Replacements at a nanobody's interface with a Neisseria YbjN domain protein

The starting design is a 126-residue nanobody modelled mainly against the strands of its target, a YbjN domain-containing protein from Neisseria.

Target: MKDVNSVNKIIKTFFEKKEWRFQEVKLKERNFYAFFIYFHKVESDDDNSWSIMLHIDEEGRFIQLLSILNTRELKFMEEKIKLFEFLFEINQKHKLIKCGYSNNKITYFVDVLVGDSLLTDEQLDRAFSAMLYNLNYSHENIKDYLE

Starting nanobody: EVQLVESGGGLVQPGGSLRLSCAASGRTSNIIVMAWFRQAPGQEREFVAGIVWIIGKTLYADSVRGRFTNSRDNSKNTLYLQMNSLRAEDTAVYYCAAQLLDLDTTTTLDEDDYYWGQGTLVTVSS

In silico complex, binder last:
Amino acid sequence: MKDVNSVNKIIKTFFEKKEWRFQEVKLKERNFYAFFIYFHKVESDDDNSWSIMLHIDEEGRFIQLLSILNTRELKFMEEKIKLFEFLFEINQKHKLIKCGYSNNKITYFVDVLVGDSLLTDEQLDRAFSAMLYNLNYSHENIKDYLE
Amino acid sequence: EVQLVESGGGLVQPGGSLRLSCAASGRTSNIIVMAWFRQAPGQEREFVAGIVWIIGKTLYADSVRGRFTNSRDNSKNTLYLQMNSLRAEDTAVYYCAAQLLDLDTTTTLDEDDYYWGQGTLVTVSS
Repeated sequence: MKDVNSVNKIIKTFFEKKEWRFQEVKLKERNFYAFFIYFHKVESDDDNSWSIMLHIDEEGRFIQLLSILNTRELKFMEEKIKLFEFLFEINQKHKLIKCGYSNNKITYFVDVLVGDSLLTDEQLDRAFSAMLYNLNYSHENIKDYLE
Repeated sequence: EVQLVESGGGLVQPGGSLRLSCAASGRTSNIIVMAWFRQAPGQEREFVAGIVWIIGKTLYADSVRGRFTNSRDNSKNTLYLQMNSLRAEDTAVYYCAAQLLDLDTTTTLDEDDYYWGQGTLVTVSS
């Protein structure tokens, strides 16, 4: 019988083995279990870091990584179109990642279906690699649109 | 070091509606959860509704699901609670609460780790 605590422990152990700093949030009465993780961007800039939330859902059967990049207000249609084309390319061509845009925010998702199987370090490695790659890819290519 | 200010409470008849607001100020960039709790006389404080700030996921107590709606103003750090179909049992002081990220600790945040507003009284009475 799968339970959220066993999946939570696997994930926590993974972060500890990686020596990543994280903040765990457990709201047991609300069935909400999450980790917040921060990474330095590929460039060595002390003020730039990626924030990733990992959320455990469906009693441990599903995991979602989420991250958000804030954009400046895009006043001109040609700017919006260029941004949308960039995000559409990611959705079409990049593996494991989905993104959308709303309210001056780009939201990135990586979903991991665990089901009744054992969550593996490889699944976690690939999920975080996909997220971090695409956050950096966006920083490199649409920096002028970001706050 | 976040300040939470509730407003919108009052007296309303059964079946009526109220909208509560909670304005957050201070270190708002670190907010990870905002929530409404309530406490009726002689009862323990109970969770009502919440939102996981970064993803916008709403969470509801079973007793209010379908009647209350949580929402936020994306340009402001303001949490709203729309309360419809109010019942006498909804009478309570309603508190806004927030959890803030603390990167200097590995301590797990749980239901006891909230900053609290002053509360706003909602009375549902005929």

Numbering runs sequentially along each chain, without an antibody scheme. In CDR2, V52, I54 and I55 cover a hydrophobic patch formed by target F32, F36, M53, L66 and I68. CDR3 follows the target from R21 to E29, making several backbone hydrogen bonds. All structures and binding outcomes here are computational estimates, and none has been measured. Each step makes replacements in the best nanobody so far, called the parent.

1. Q: Is D102Y/E111K predicted to damage binding? A: It is; binding suffers, and the parent stays. Binder D102 grazes target Q23, while E111 rests on target L27 and hydrogen-bonds to the backbone of K28 and E29. The variant has no reliable pose. Lysine cannot accept those bonds, which may outweigh relieving repulsion from target E29, but the tyrosine could also be responsible.

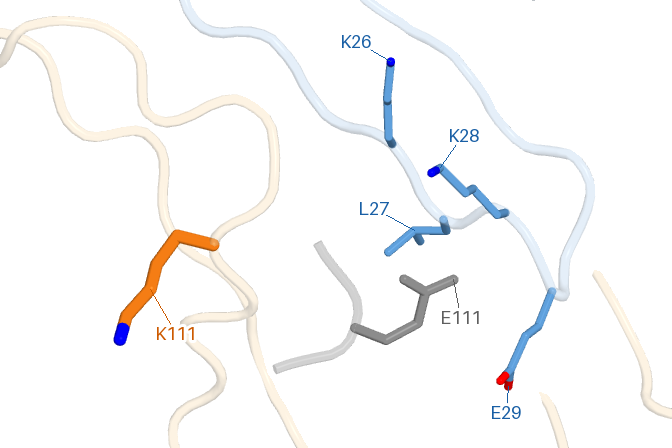
E111K is overlaid on the parent's pose near target K26, L27, K28 and E29, with the old side chain gray, the new orange and target residues blue. The close-ups each come from a single predicted structure, whose polar contacts are dashed; the text follows the consensus of the predictions, so the two can differ.

2. Q: Is I54E expected to enhance or reduce affinity? A: It is expected to enhance it, and becomes the parent. Isoleucine lies against target F36, L66 and I68, whereas glutamate only brushes I68 and K105. Binder K57 also loses its hydrogen bond to target H55. Attraction to target K105 may help, but the contacts do not readily explain the gain.

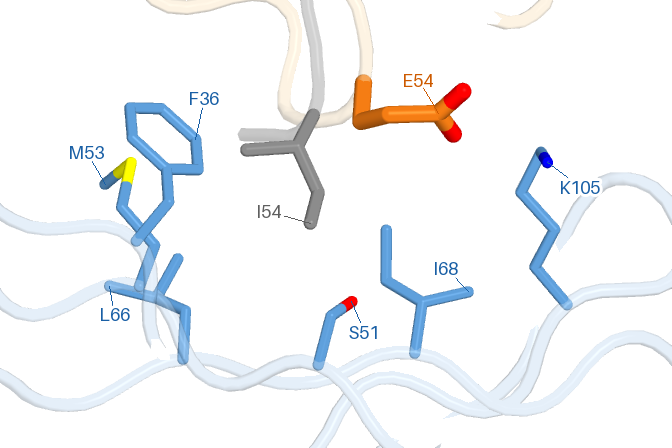
I54E is shown with target F36, L66, I68 and K105.

3. Q: Is I32H likely to strengthen binding? A: No, it is predicted to weaken it greatly, and is dropped. In CDR1, I32 sits against target F36; with histidine, the nanobody cannot be placed confidently. A more polar side chain probably suits that phenyl ring less well.

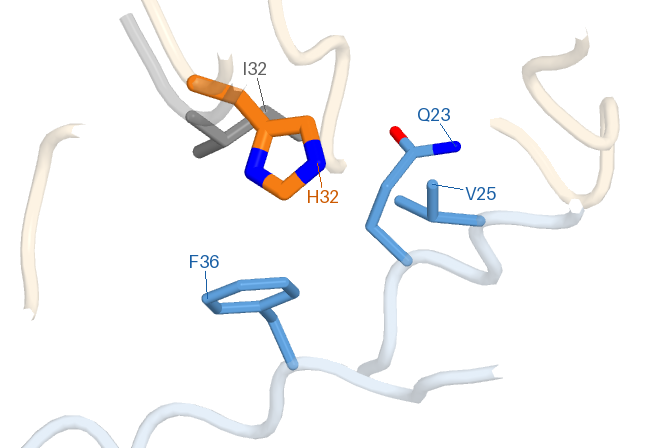
I32H is shown with target Q23, V25 and F36.

4. Q: Does T107S/D110T weaken or strengthen modelled binding? A: It weakens it sharply, so the parent stays. These CDR3 residues make only glancing contacts, T107 with target Q23 and E24, and D110 with target K26 and L27. The variant's pose is uncertain, and such light contacts do not explain the loss.

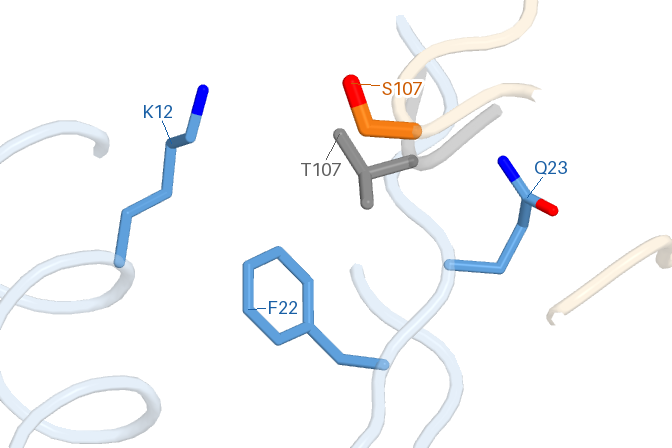
T107S is shown with target K12, F22 and Q23.

5. Q: Briefly, what is the expected effect of I55K/L103R? A: It is expected to diminish binding greatly, and is discarded. In the parent, I55 meets target M53 and L66, and L103 meets target F22 and Y38. No dependable pose emerges afterward. Placing charges against these largely nonpolar surfaces is plausibly costly, though neither replacement is tested alone.

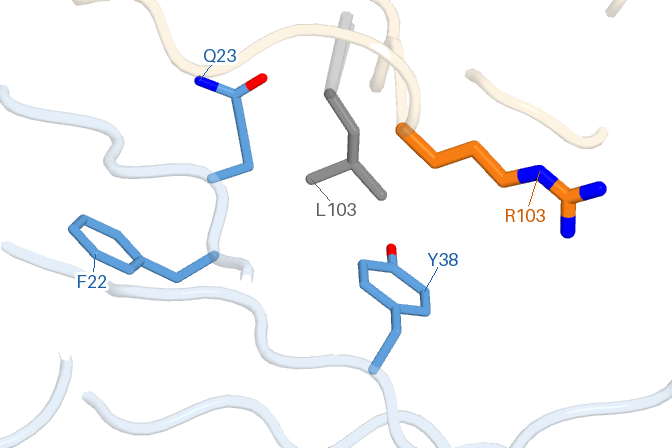
L103R is overlaid on the parent's pose near target F22, Q23 and Y38.

6. Q: After E54I/L109F, how well is the nanobody predicted to bind? A: Far less well, so the parent stays. Binder E54 skims target I68 and K105. L109, in CDR3, nestles against target Q23 and V25 and pairs its backbone with E24 and K26. The variant's placement is unresolved. It undoes the favorable replacement of step 2, and phenylalanine may also crowd the backbone pairing.

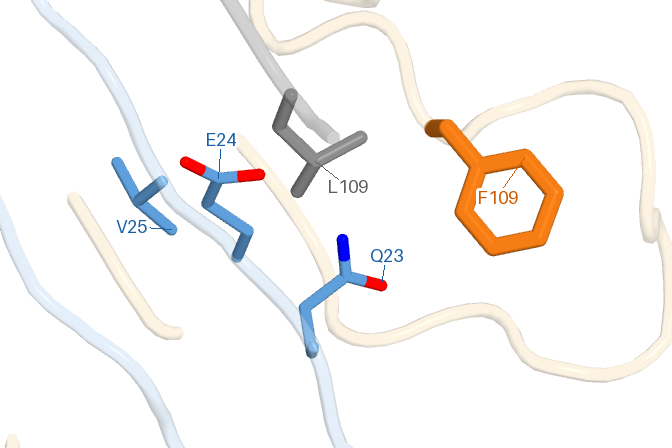
L109F is overlaid on the parent's pose near target Q23, E24 and V25.

7. Q: Does I55V/E111Y damage predicted binding? A: It does, severely, and is dropped. With no trustworthy pose, the old contacts offer the only clues. Valine may reach target M53 and L66 less well than isoleucine, while tyrosine lacks the carboxylate that bonds to the target backbone at K28 and E29.

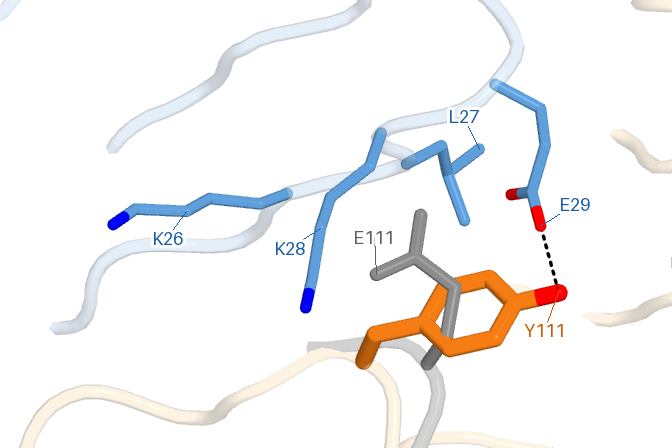
E111Y is shown with target K26, L27, K28 and E29.

8. Q: Is K57R/L109I expected to raise or lower affinity? A: It is expected to lower it greatly, and the parent stays. Binder K57 leans on target F32, and L109 lies along the target strand from Q23 to K26. The variant has no convincing pose. Isoleucine's branch near the backbone might disturb the strand pairing, or the larger arginine might fit poorly.

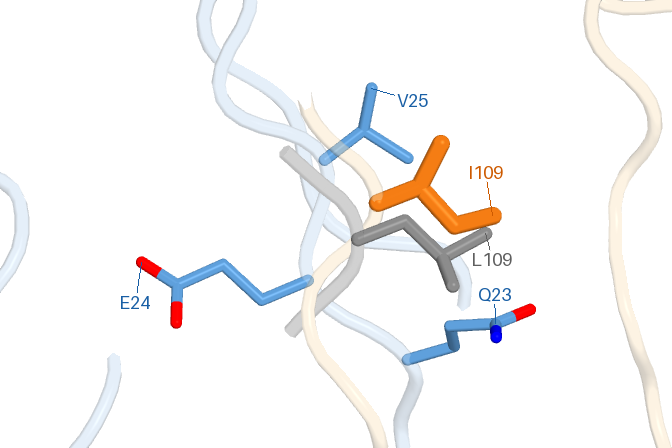
L109I is shown with target Q23, E24 and V25.

9. Q: Is I31R likely to strengthen binding? A: No, predicted binding weakens, and it is not kept. In CDR1, I31 has no consistent partner, whereas arginine contacts target Y38 and hydrogen-bonds to S49. Elsewhere, binder F47, V52 and E54 gain contacts with target L27, M53 and S51, respectively, but binder I32, V52 and L103 lose target F36, F32 and F22. The lost aromatic packing may outweigh the additions.

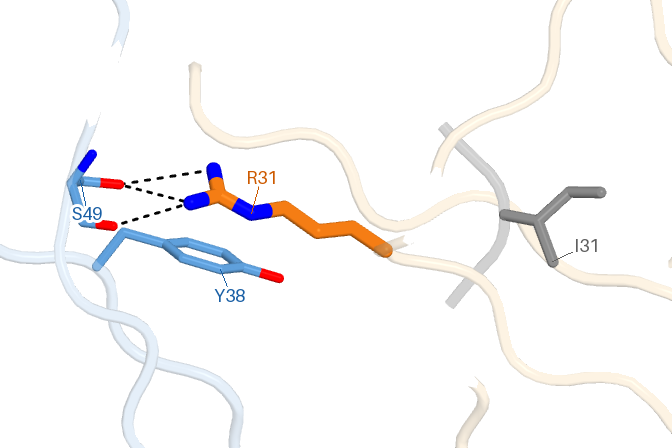
I31R is shown near target Y38 and S49, with the parent overlaid on the new pose.

10. Q: Does E54D/L59G weaken or strengthen computed binding? A: It weakens it greatly, so the parent stays. In CDR2, E54 lightly touches target I68 and K105, and L59 covers target F32. The variant cannot be positioned reliably. Aspartate shortens the acid's reach, while glycine removes a hydrophobic side chain and loosens the backbone; either could matter.

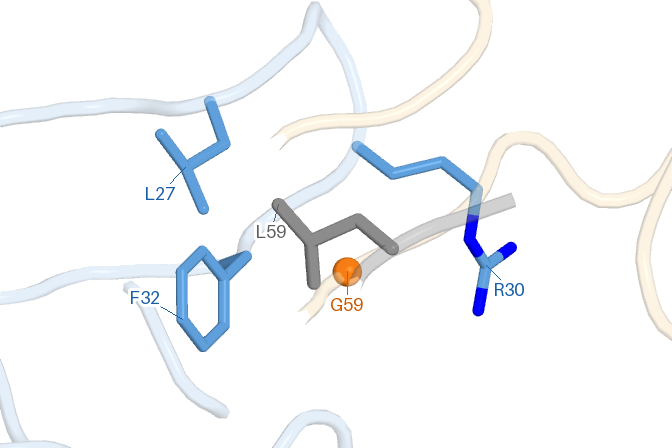
L59G is shown with target L27, R30 and F32.

11. Q: In short, what should be expected of I32L/L103Y? A: Much weaker binding is expected, and the pair is discarded. The parent's I32 rests on target F36, and its L103 on target F22 and Y38. The new arrangement is uncertain. Both replacements retain nonpolar surface, suggesting that shape matters in at least one of these places.

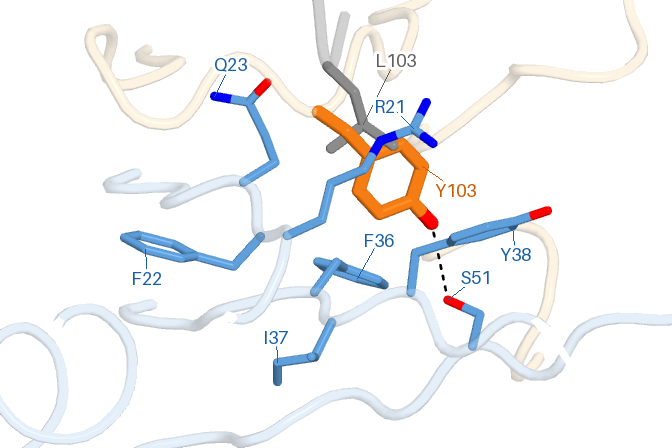
L103Y is shown with target R21, F22, F36 and Y38.

12. Q: After D102S/T106H, how well does the modelled nanobody bind? A: Less well, so the parent stays. Serine keeps the backbone hydrogen bond to target Q23 and adds another bond to it, while binder position 106 has no steady partner either way. Binder T105 gains contact with target R21 and F22 as L103 loses F22. That exchange may be unfavorable despite the added bond.

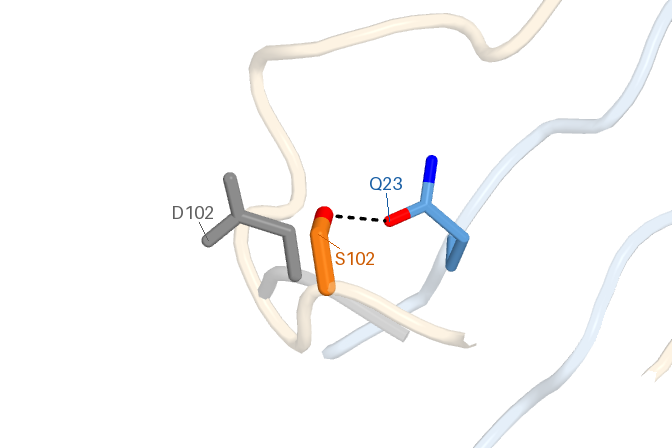
D102S is shown with target Q23.

13. Q: Is V33I/D104N predicted to damage binding? A: It isn't; binding improves, and both replacements enter the parent. In CDR1, V33 has no lasting contact, but the longer isoleucine reaches target V25. Binder position 104 lacks a steady partner before and after, and binder Y60 loses a backbone hydrogen bond to target R30. The new hydrophobic contact could explain the gain, although removing a charge may contribute.

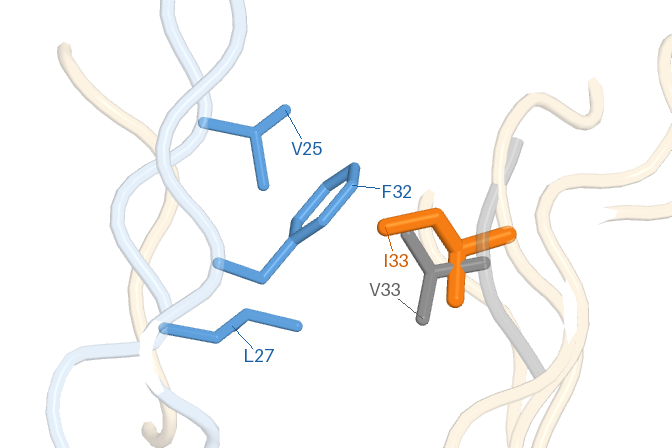
V33I is shown with target V25, L27 and F32.

14. Q: Is L100S/D102E expected to enhance or reduce affinity? A: It is expected to reduce it sharply, and is dropped. Serine gives up L100's faint contact with target Q23, and glutamate merely grazes Q23 where D102 makes a backbone hydrogen bond. Binder L103 also loses target R21 and F22, suggesting that this part of CDR3 shifts.

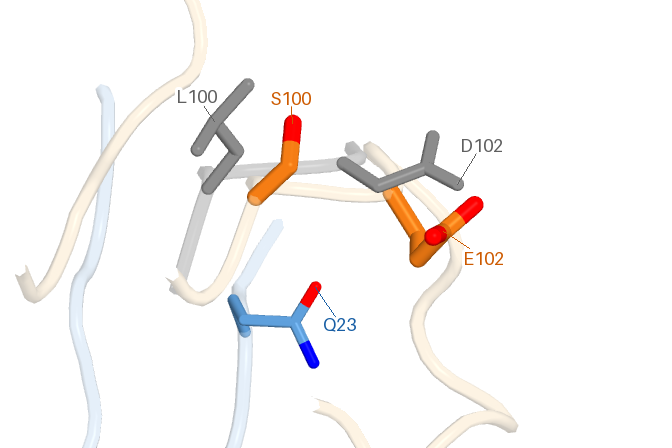
D102E and L100S are shown with target Q23.

15. Q: Is K57M/Q99M likely to strengthen binding? A: Yes, it is predicted to, and both are kept. Binder K57 lies against target F32 and H55, whereas M57 meets target M53, H55 and L66. In CDR3, Q99 only skirts target V25 and L27, while M99 settles onto V25. Binder E54 gains a backbone hydrogen bond to target K105, and binder L109 loses target V25. Flexible, nonpolar methionines plausibly suit these surfaces, though their separate contributions are unknown.

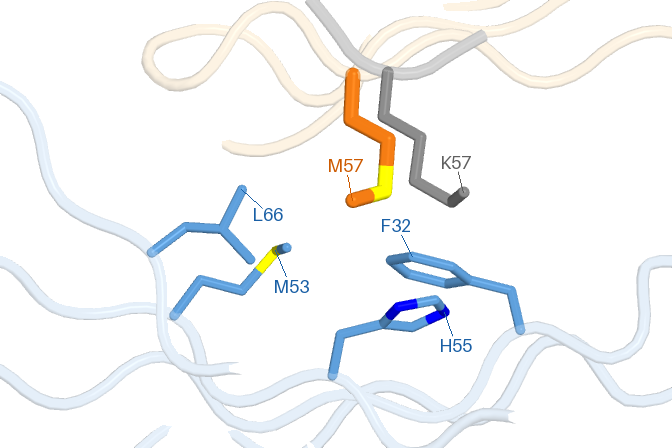
K57M is shown with target F32, M53, H55 and L66.

The best design carries V33I/I54E/K57M/Q99M/D104N. Its interface is confidently modelled, and it is predicted to bind far better than the start.

Final nanobody: EVQLVESGGGLVQPGGSLRLSCAASGRTSNIIIMAWFRQAPGQEREFVAGIVWEIGMTLYADSVRGRFTNSRDNSKNTLYLQMNSLRAEDTAVYYCAAMLLDLNTTTTLDEDDYYWGQGTLVTVSS

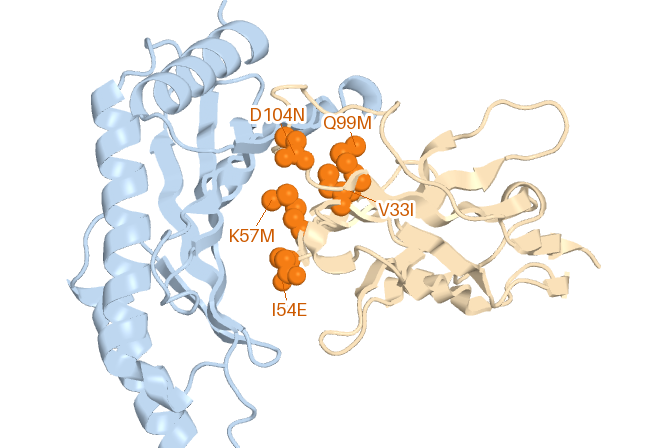
The final complex shows the target in pale blue and the nanobody in pale orange, with side chains that differ from the start as orange spheres.

The predictions favor nonpolar side chains over the target's hydrophobic face: binder I32 on target F36, V52 and L59 on target F32, I55 and M57 on target M53 and L66, and I33 and M99 near target V25. Binder position 54 is the exception, preferring glutamate to isoleucine near target K105.

They also favor preserving CDR3's hydrogen bonds: D102 and T107 to target Q23, T108 to target E24, L109 to the target backbone at E24 and K26, and E111 to the target backbone at K28 and E29. Leucines at binder positions 101 and 103 add packing against target Q23, Y38 and R21.

The models disfavor histidine at binder position 32 and arginine at 31. With less certainty, because these replacements come in pairs, they argue against positive charges at 55 and 103, reshaping L109, and replacing D102 or E111. An added hydrogen bond appears to be a poor trade when existing packing on the target's aromatic rings is lost.